# Mutating a minibinder against a Sphingomonas DUF2383 protein

The target was a DUF2383 domain-containing protein from an unclassified Sphingomonas, possibly a single domain of it.

Target sequence: MANEPIIQWHIAGLHALRSASEQGQESAETLVDKATLTEVREIVTAFGQLAARHEAKIAGFLNEFGVQPNDFEDQIMKGVGKGRSEMIAAAPDDVTRDLSLIGGNQSGIDYYRGAFRGQGSLAKKLGHGEQGASFMAMAEAWDALGERYTAVGETVRAQGAASVGETV

Starting binder: NDDDDDEKAKVLVEILEVLKEIAKKYFDDGDTEKAKEVADIAEKILKKVDVDNHPDLIKIQNKVYDLADKIEFPTEEDKKK

Computed backbone of the complex, before any changes:
Amino acid sequence: MANEPIIQWHIAGLHALRSASEQGQESAETLVDKATLTEVREIVTAFGQLAARHEAKIAGFLNEFGVQPNDFEDQIMKGVGKGRSEMIAAAPDDVTRDLSLIGGNQSGIDYYRGAFRGQGSLAKKLGHGEQGASFMAMAEAWDALGERYTAVGETVRAQGAASVGETV
Amino acid sequence: NDDDDDEKAKVLVEILEVLKEIAKKYFDDGDTEKAKEVADIAEKILKKVDVDNHPDLIKIQNKVYDLADKIEFPTEEDKKK
């Protein structure tokens, strides 16, 4: 069983997604202090809390295979983090910095929801139905948070755009 | 010793199951604020516990965290209950 290529690949995916979730948790801890608007601070905090729960669940899934987390570092989430940091650094004021936070985290949410659904589908096909159901629920939680990010982002964009209109 | 660790794990599983059921009842009754308060207690316990080598703790951790996600981010189906 552990020698099957598809099972080995599934376990590699668990390592990658545990790393991606750990990165999300850690980034939120430093990003919350960069957020200005209360509702932006709230959705950054929610991002980190969700990522932290998912890191722990995936570590548990690895344990079900008799495997401990390793030093695998997910490069997709790392790239999201790098891009977010560059946009934060490019932001000339508080409103635009909040937009950089929202946009960067939305990219991470979009990665998580798709990746978790793929991993969950494979887990179900491999006979790990509870693990698969958990991944689907994790993806649904990211869907819901993503809708909150979209709503907050529209509000903040309207604020930023309104300041330009006021010069008229 | 190992017997003390196993006994602690059994007690923790029982406590976490009770907290999960209480939080689920509040959630199903529509009291999401109380559901979150109880789920937060269970999460704080789990953050202080090493679940490695305790399959029953890993299983209850999954159940508690699944419920915590639903409480904070209910689906359309969850909202219909």
């Amino acid at each position: 069983m552990a020698n099957e290529p598809i099972i080995q690949w599934h376990i590699a995916g668990l390592h990658a997604l545990r790393s991606a979730s750990e990165q999300g948790q850690e980034s939120a801890e430093t990003l919350v202090d960069k957020a200005t608007l209360t509702e932006v601070r709230e959705i950054v905090t929610a991002f980190g809390q969700l990522a932290a729960r998912h890191e722990a669940k995936i570590a548990g899934f690895l344990n079900e295979f008799g495997v401990q987390p390793n030093d695998f570092e997910d490069q997709i989430m790392k790239g999201v983090g790098k891009g977010r940091s560059e946009m934060i650094a490019a932001a000339p004021d508080d409103v635009t910095r909040d937009l950089s936070l929202i946009g960067g985290n939305q990219s991470g949410i979009d990665y998580y929801r798709g990746a978790f659904r793929g991993q969950g589908s494979l887990a179900k096909k491999l006979g790990h139905g509870e693990q698969g159901a958990s991944f689907m629920a994790m993806a649904e939680a990211w869907d819901a948070l993503g809708e909150r990010y979209t709503a907050v982002g529209e509000t903040v964009r309207a604020q930023g755009a309104a300041s330009v209109g006021e010069t008229v | 010793n190992d017997d003390d660790d196993d006994e602690k794990a059994k007690v923790l599983v029982e406590i976490l199951e009770v907290l999960k059921e209480i939080a689920k009842k509040y959630f199903d009754d529509g009291d999401t604020e109380k559901a979150k308060e109880v789920a937060d207690i269970a999460e704080k316990i789990l953050k202080k516990v090493d679940v490695d080598n305790h399959p029953d703790l890993i299983k209850i951790q999954n159940k508690v965290y699944d419920l915590a996600d639903k409480i904070e981010f209910p689906t359309e189906e969850d909202k219909k209950k």

All structures and changes in binding were predicted by a model, not measured.

## Mutant 1: p.Glu43Asp and p.Asp69Ala

In the starting binder, the first baseline, Glu43 and Asp69 both formed salt bridges with target Arg53. Asp69 also hydrogen-bonded to target His54 and lay against Leu50 and Ala141. Shortening both was predicted to destabilize the complex severely. No reliable pose emerged, but alanine cannot make either polar interaction, and Asp43 may have fallen short of the arginine.

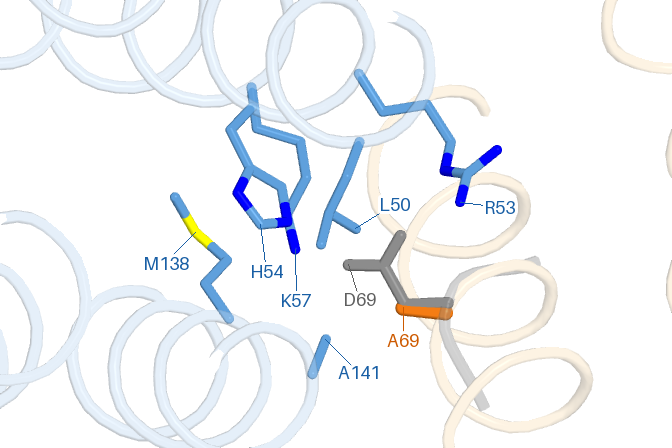
The p.Asp69Ala mutation on the baseline pose, with the old side chain gray, the new one orange, and target residues including Leu50, Arg53 and His54 blue. Throughout, dashed lines are the polar contacts of just the one model drawn; a bond that most other predictions lack is treated as absent in the text.

## Mutant 2: p.Ile58Ser, p.Tyr65His and p.Phe73Gly

Binder Ile58 rested on target Gly60 and Asn63, Tyr65 on target Arg53, Ala56 and Lys57, and Phe73 on target Ala46, Leu50, Ala141 and Leu145. Predicted binding weakened sharply, and the binder could not be placed with confidence. Removing nonpolar surface at three sites probably cost too much packing.

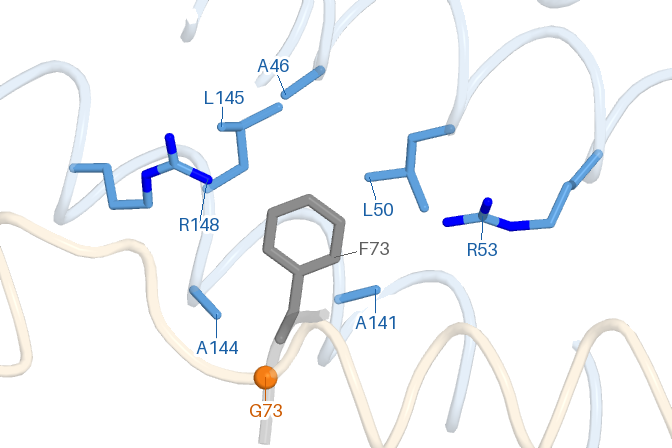
The p.Phe73Gly mutation on the baseline pose, near target Ala46, Leu50 and Leu145.

## Mutant 3: p.Glu43Leu, p.Asp66Glu and p.Glu72His

The binder's Glu43 and Glu72 paired with target Arg53, while its Asp66 paired with target Lys57 and hydrogen-bonded to Ser134. This mutant was predicted to destabilize the complex greatly. Its geometry was uncertain, though withdrawing two acids from around Arg53 was a plausible cause.

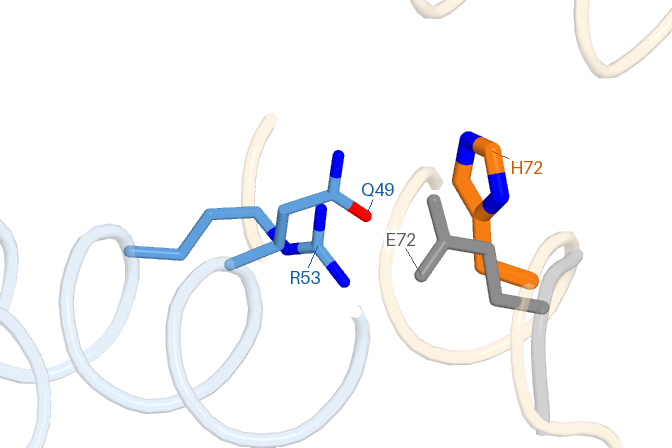
The p.Glu72His mutation on the baseline pose, beside target Gln49 and Arg53.

## Mutant 4: p.Glu33Lys, p.Asp66Gly and p.Glu72Asp

Binder Glu33 had no lasting contact, Asp66 engaged target Lys57 and Ser134, and Glu72 bridged to target Arg53. Predicted binding was essentially unchanged, and the baseline was kept. Lys33 found no steady partner, Gly66 only grazed Lys57, and Asp72 preserved the salt bridge. The Asp66 interactions therefore looked dispensable here, and a shorter acid seemed adequate at position 72.

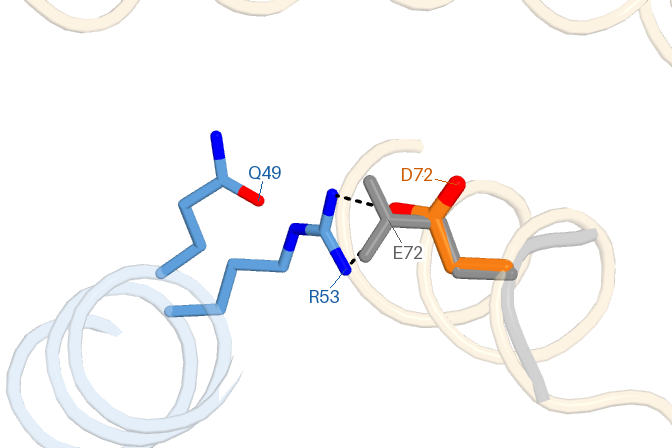
The p.Glu72Asp mutation, with target Gln49 and Arg53.

## Mutant 5: p.Asn62Asp, p.Tyr65Arg and p.Asp66Tyr

Along the binder's third helix, Asn62 touched target Phe61, Tyr65 covered target Arg53, Ala56 and Lys57, and Asp66 held target Lys57 and Ser134. The prediction was much weaker binding, with no dependable pose. An arginine at position 65 may have been repelled by the two basic target residues.

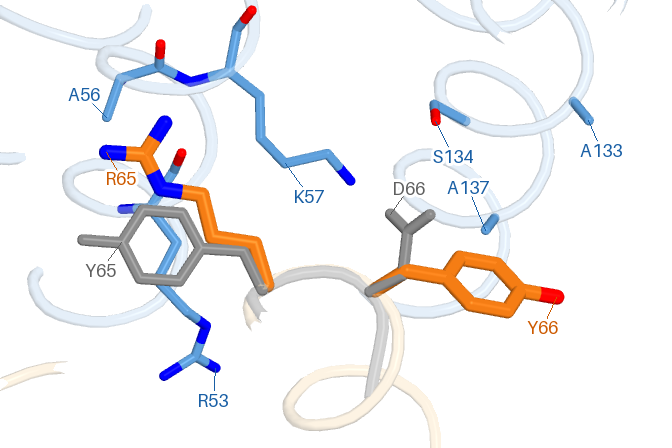
The p.Tyr65Arg and p.Asp66Tyr mutations on the baseline pose, near target Arg53, Lys57 and Ser134.

## Mutant 6: p.Asp52Leu and p.Asn53Gly

In a binder loop, Asp52 brushed target Asn63 and Gln68, and Asn53 scarcely reached Asn63. Replacing the pair was predicted to stabilize the complex, and this mutant became the baseline. Leu52 settled against target Ala59, Asn63 and Pro69, while the Gly53 backbone hydrogen-bonded to Asn63. Leucine probably suited this partly nonpolar patch better than a carboxylate, and glycine may have let the loop approach, though neither mutation was tested alone.

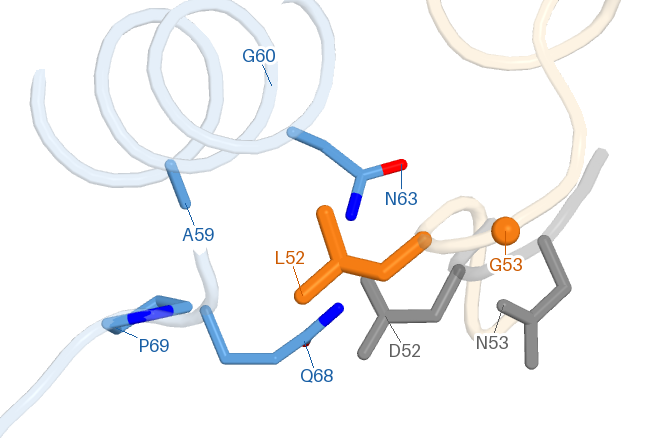
The p.Asp52Leu and p.Asn53Gly mutations, with target Ala59, Asn63 and Pro69.

## Mutant 7: p.Tyr65Thr, p.Asp66Trp and p.Glu76Lys

Binder Tyr65 lay across target Arg53, Ala56 and Lys57, Asp66 paired with that lysine, and Glu76 had no consistent partner. Together the mutations were predicted to weaken binding drastically. No trustworthy pose remained. Threonine may have been too short to replace the ring, or tryptophan too bulky next to it.

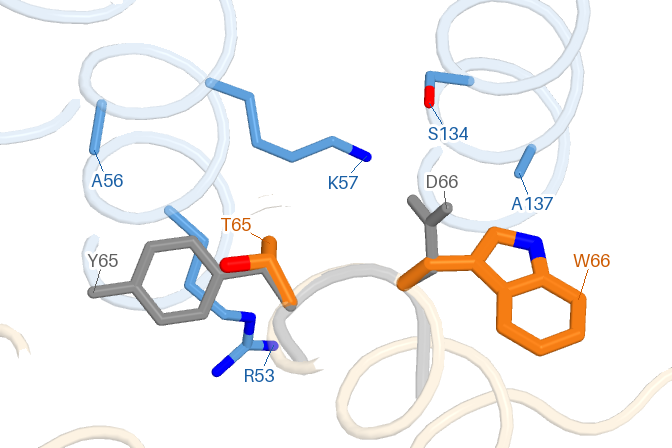
The p.Tyr65Thr and p.Asp66Trp mutations on the baseline pose, near target Arg53, Ala56 and Lys57.

## Mutant 8: p.Asp3Pro, p.Glu72Asp and p.Phe73Trp

Binder Asp3 made no regular contact, and Glu72 bridged to target Arg53. Phe73 now sat on target Ala46, Leu50, Ala141, Ala144, Leu145 and Arg148. The mutant was predicted to strengthen binding, and all three mutations entered the baseline.

Trp73 occupied the same patch except for Ala141, Asp72 kept the salt bridge, and Pro3 had no steady contact. Binder Lys36 came near the like-charged target Arg53. The larger indole may have covered the hydrophobic surface better, but the contacts did not establish which mutation helped.

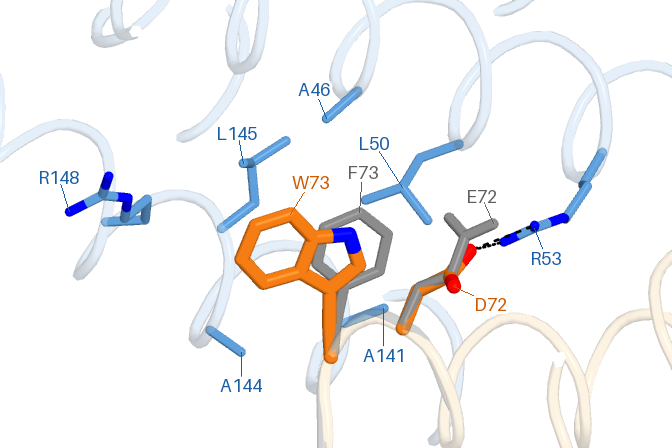
The p.Phe73Trp and p.Glu72Asp mutations, with target Leu50, Arg53, Leu145 and Arg148.

## Mutant 9: p.Leu52Val and p.Asp69Gly

Binder Leu52 contacted target Ala59, Asn63 and Pro69, and Asp69 linked target Arg53 and His54 while touching Leu50 and Ala141. Trimming both was predicted to destabilize the complex strongly, leaving the pose unresolved. As in mutant 1, the missing carboxylate at 69 was a likely cause, and glycine may also have loosened the helix.

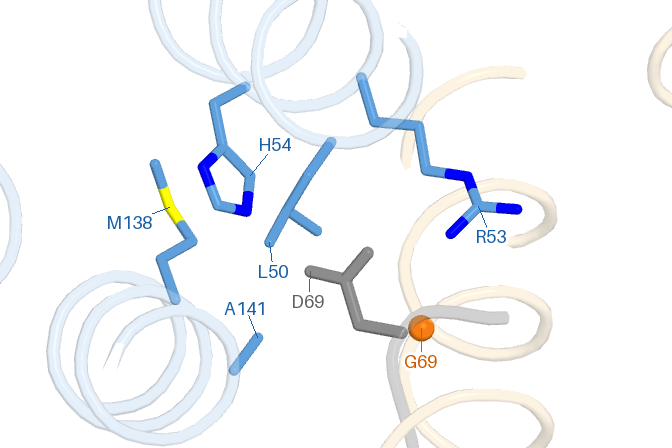
The p.Asp69Gly mutation, with target Leu50, Arg53 and His54.

## Mutant 10: p.Gln61Arg and p.Asp69Glu

Binder Gln61 hydrogen-bonded to the backbone of target Ala56, and Asp69 engaged target Arg53 and His54. Lengthening both gave far weaker predicted binding.

Arg61 touched Ala56 without the hydrogen bond. Glu69 kept His54 but moved its salt bridge to target Lys57. Binder Asn62 gained packing and a hydrogen bond to that lysine's backbone, whereas Leu52 lost its packing. The binder appeared to have shifted, suggesting that side-chain reach mattered as well as charge.

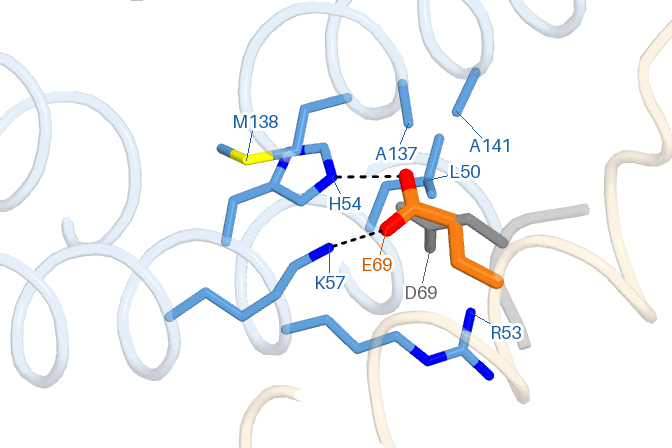
The p.Asp69Glu mutation, with target Arg53, His54 and Lys57.

## Mutant 11: p.Leu52Glu, p.Lys59Arg and p.Tyr65Phe

Binder Leu52 lay on target Ala59, Asn63 and Pro69, Lys59 lacked a steady partner, and Tyr65 spanned target Arg53, Ala56 and Lys57. These mutations were predicted to weaken binding. Phe65 retained the ring's contacts and Arg59 skimmed target Glu130, but Glu52 turned to hydrogen-bond with target Gln68, and binder Asn62 left target Phe61. Losing the leucine's packing was a likely cost, although a role for the tyrosine hydroxyl could not be excluded.

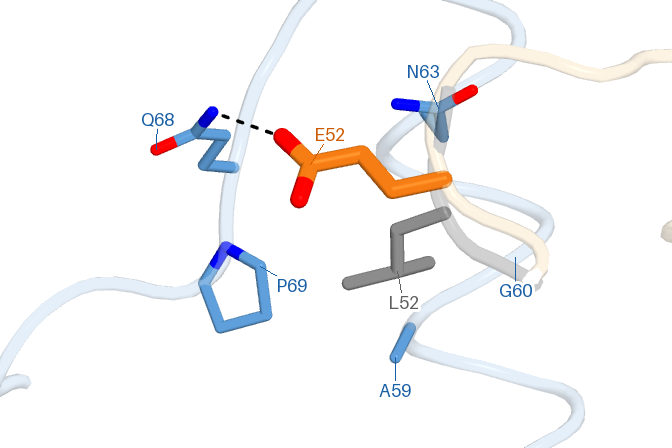
The p.Leu52Glu mutation, with target Ala59, Asn63, Gln68 and Pro69.

## Mutant 12: p.Leu52Gln, p.Ile58Arg and p.Tyr65Glu

Binder Leu52 and Ile58 packed around target Asn63, and Tyr65 against target Arg53, Ala56 and Lys57. A large destabilization of the complex was predicted, without a credible pose. Polar side chains probably could not replace this packing, even with an acid placed near two basic residues.

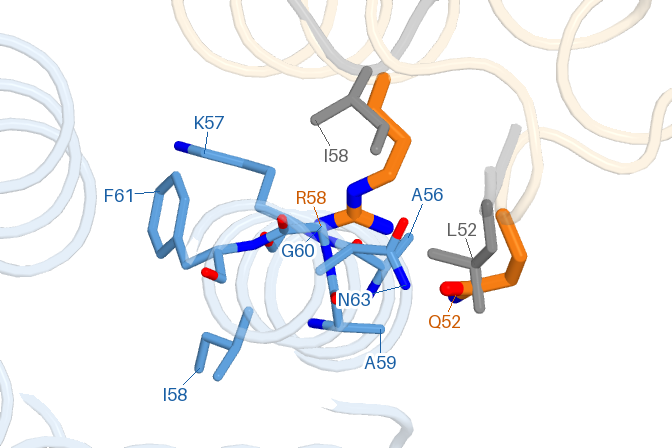
The p.Leu52Gln and p.Ile58Arg mutations on the baseline pose, near target Ala59, Gly60 and Asn63.

## Mutant 13: p.Gln61Leu and p.Thr75Ser

Binder Gln61 bonded to the target's Ala56 backbone, and Thr75 leaned on target Glu140. The pair of mutations was predicted to weaken binding greatly. The binder's placement was uncertain, but a leucine side chain cannot supply that hydrogen bond, and serine lacks threonine's methyl group, so either could have contributed.

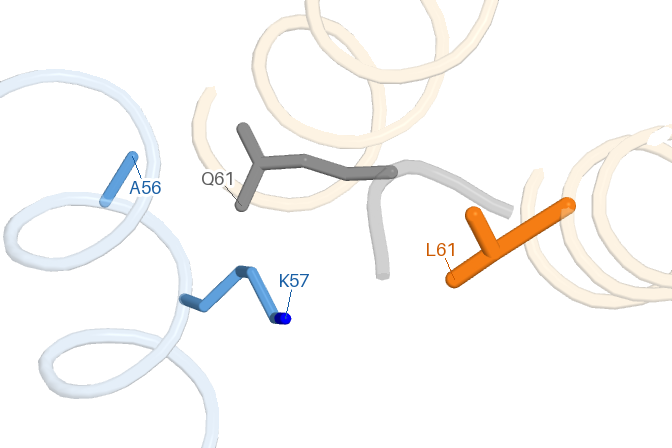
The p.Gln61Leu mutation on the baseline pose, beside target Ala56 and Lys57.

## Mutant 14: p.Glu43Gln, p.Tyr65Ala and p.Asp66Leu

Binder Glu43 and Asp66 formed salt bridges with target Arg53 and Lys57, respectively, and Tyr65 lay against both partners. The complex was predicted to be heavily destabilized and had no convincing pose. Since mutant 4 had tolerated losing Asp66, the missing ring or the neutralized Glu43 seemed the likelier cause.

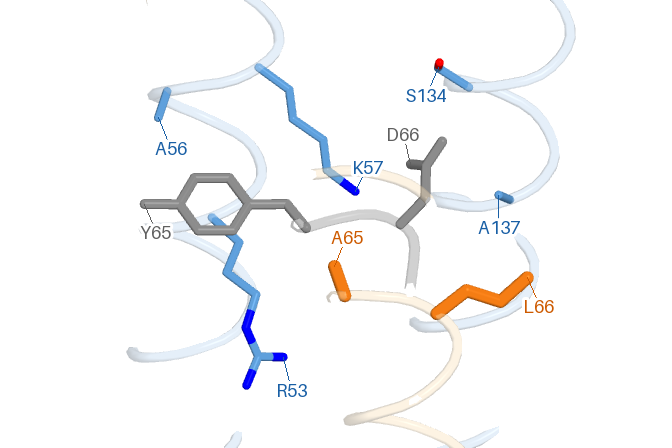
The p.Tyr65Ala and p.Asp66Leu mutations, with target Arg53, Ala56 and Lys57.

## Mutant 15: p.Leu52Ser, p.Gln61Asn and p.Trp73Phe

Binder Leu52 covered target Ala59, Asn63 and Pro69, Gln61 reached the target's Ala56 backbone, and Trp73 occupied the patch around target Leu50. Predicted binding weakened steeply with the smaller residues. Ser52 hardly met Asn63, Asn61 lost the hydrogen bond, and Phe73 regained target Ala141 but gave up Ala144 and Arg148. Binder Thr75 left target Glu140, while Ile58 picked up target Glu64. Losses along the whole interface probably added up.

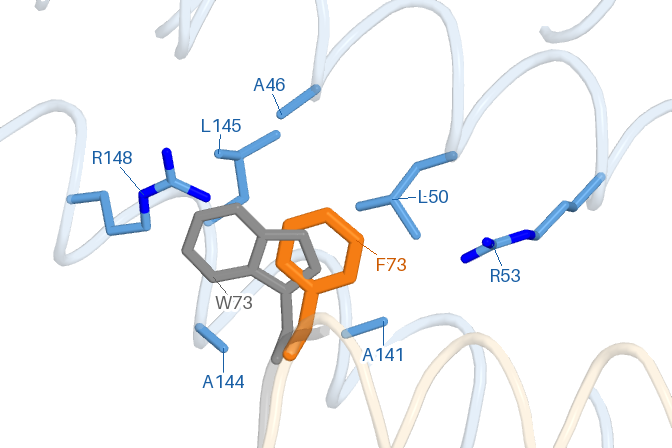
The p.Trp73Phe mutation, with target Leu50, Ala141, Ala144 and Arg148.

## Mutant 16: p.Gly53Arg and p.Thr75Leu

The backbone of binder Gly53 hydrogen-bonded to target Asn63, and Thr75 touched target Glu140. This mutant was predicted to destabilize the complex. Leu75 still met Glu140, but the binder's new arginine made no lasting contact, pointing to the lost loop hydrogen bond as the likely reason.

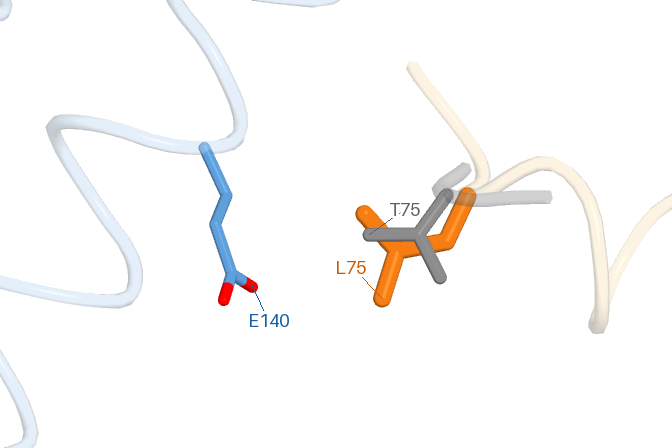
The p.Thr75Leu mutation, with target Glu140.

## The design with p.Asp3Pro, p.Asp52Leu, p.Asn53Gly, p.Glu72Asp and p.Phe73Trp

The best design was mutant 8, which also carried the mutations of mutant 6. It was predicted to bind far more strongly than the starting binder, with a confidently modelled interface.

Final binder: NDPDDDEKAKVLVEILEVLKEIAKKYFDDGDTEKAKEVADIAEKILKKVDVLGHPDLIKIQNKVYDLADKIDWPTEEDKKK

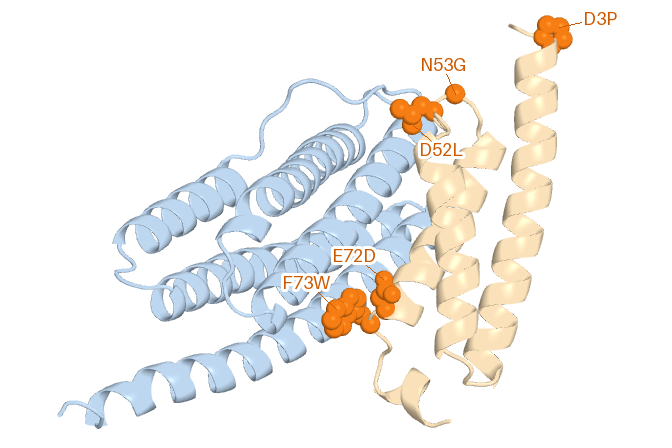
The whole final complex, with the target pale blue, the binder pale orange and the mutated side chains as orange spheres.

The predictions favored acids at binder positions 43, 69 and 72 around target Arg53, particularly an aspartate at 69 that also reached His54. Along the binder's third helix they favored a hydrophobic Ile58, a Gln61 long enough to hydrogen-bond to the target backbone, and an aromatic Tyr65. On either side, Leu52 and Trp73 covered nonpolar target patches, and Gly53 offered its backbone to target Asn63.

The changes to avoid, by these predictions, were stripping acids from around target Arg53, replacing Asp69 or Gln61, and making the packing residues small or polar. Binder position 66 tolerated glycine, while larger residues there appeared only in mutants with much weaker predicted binding. Because every mutant combined mutations, each single-position preference remained an inference.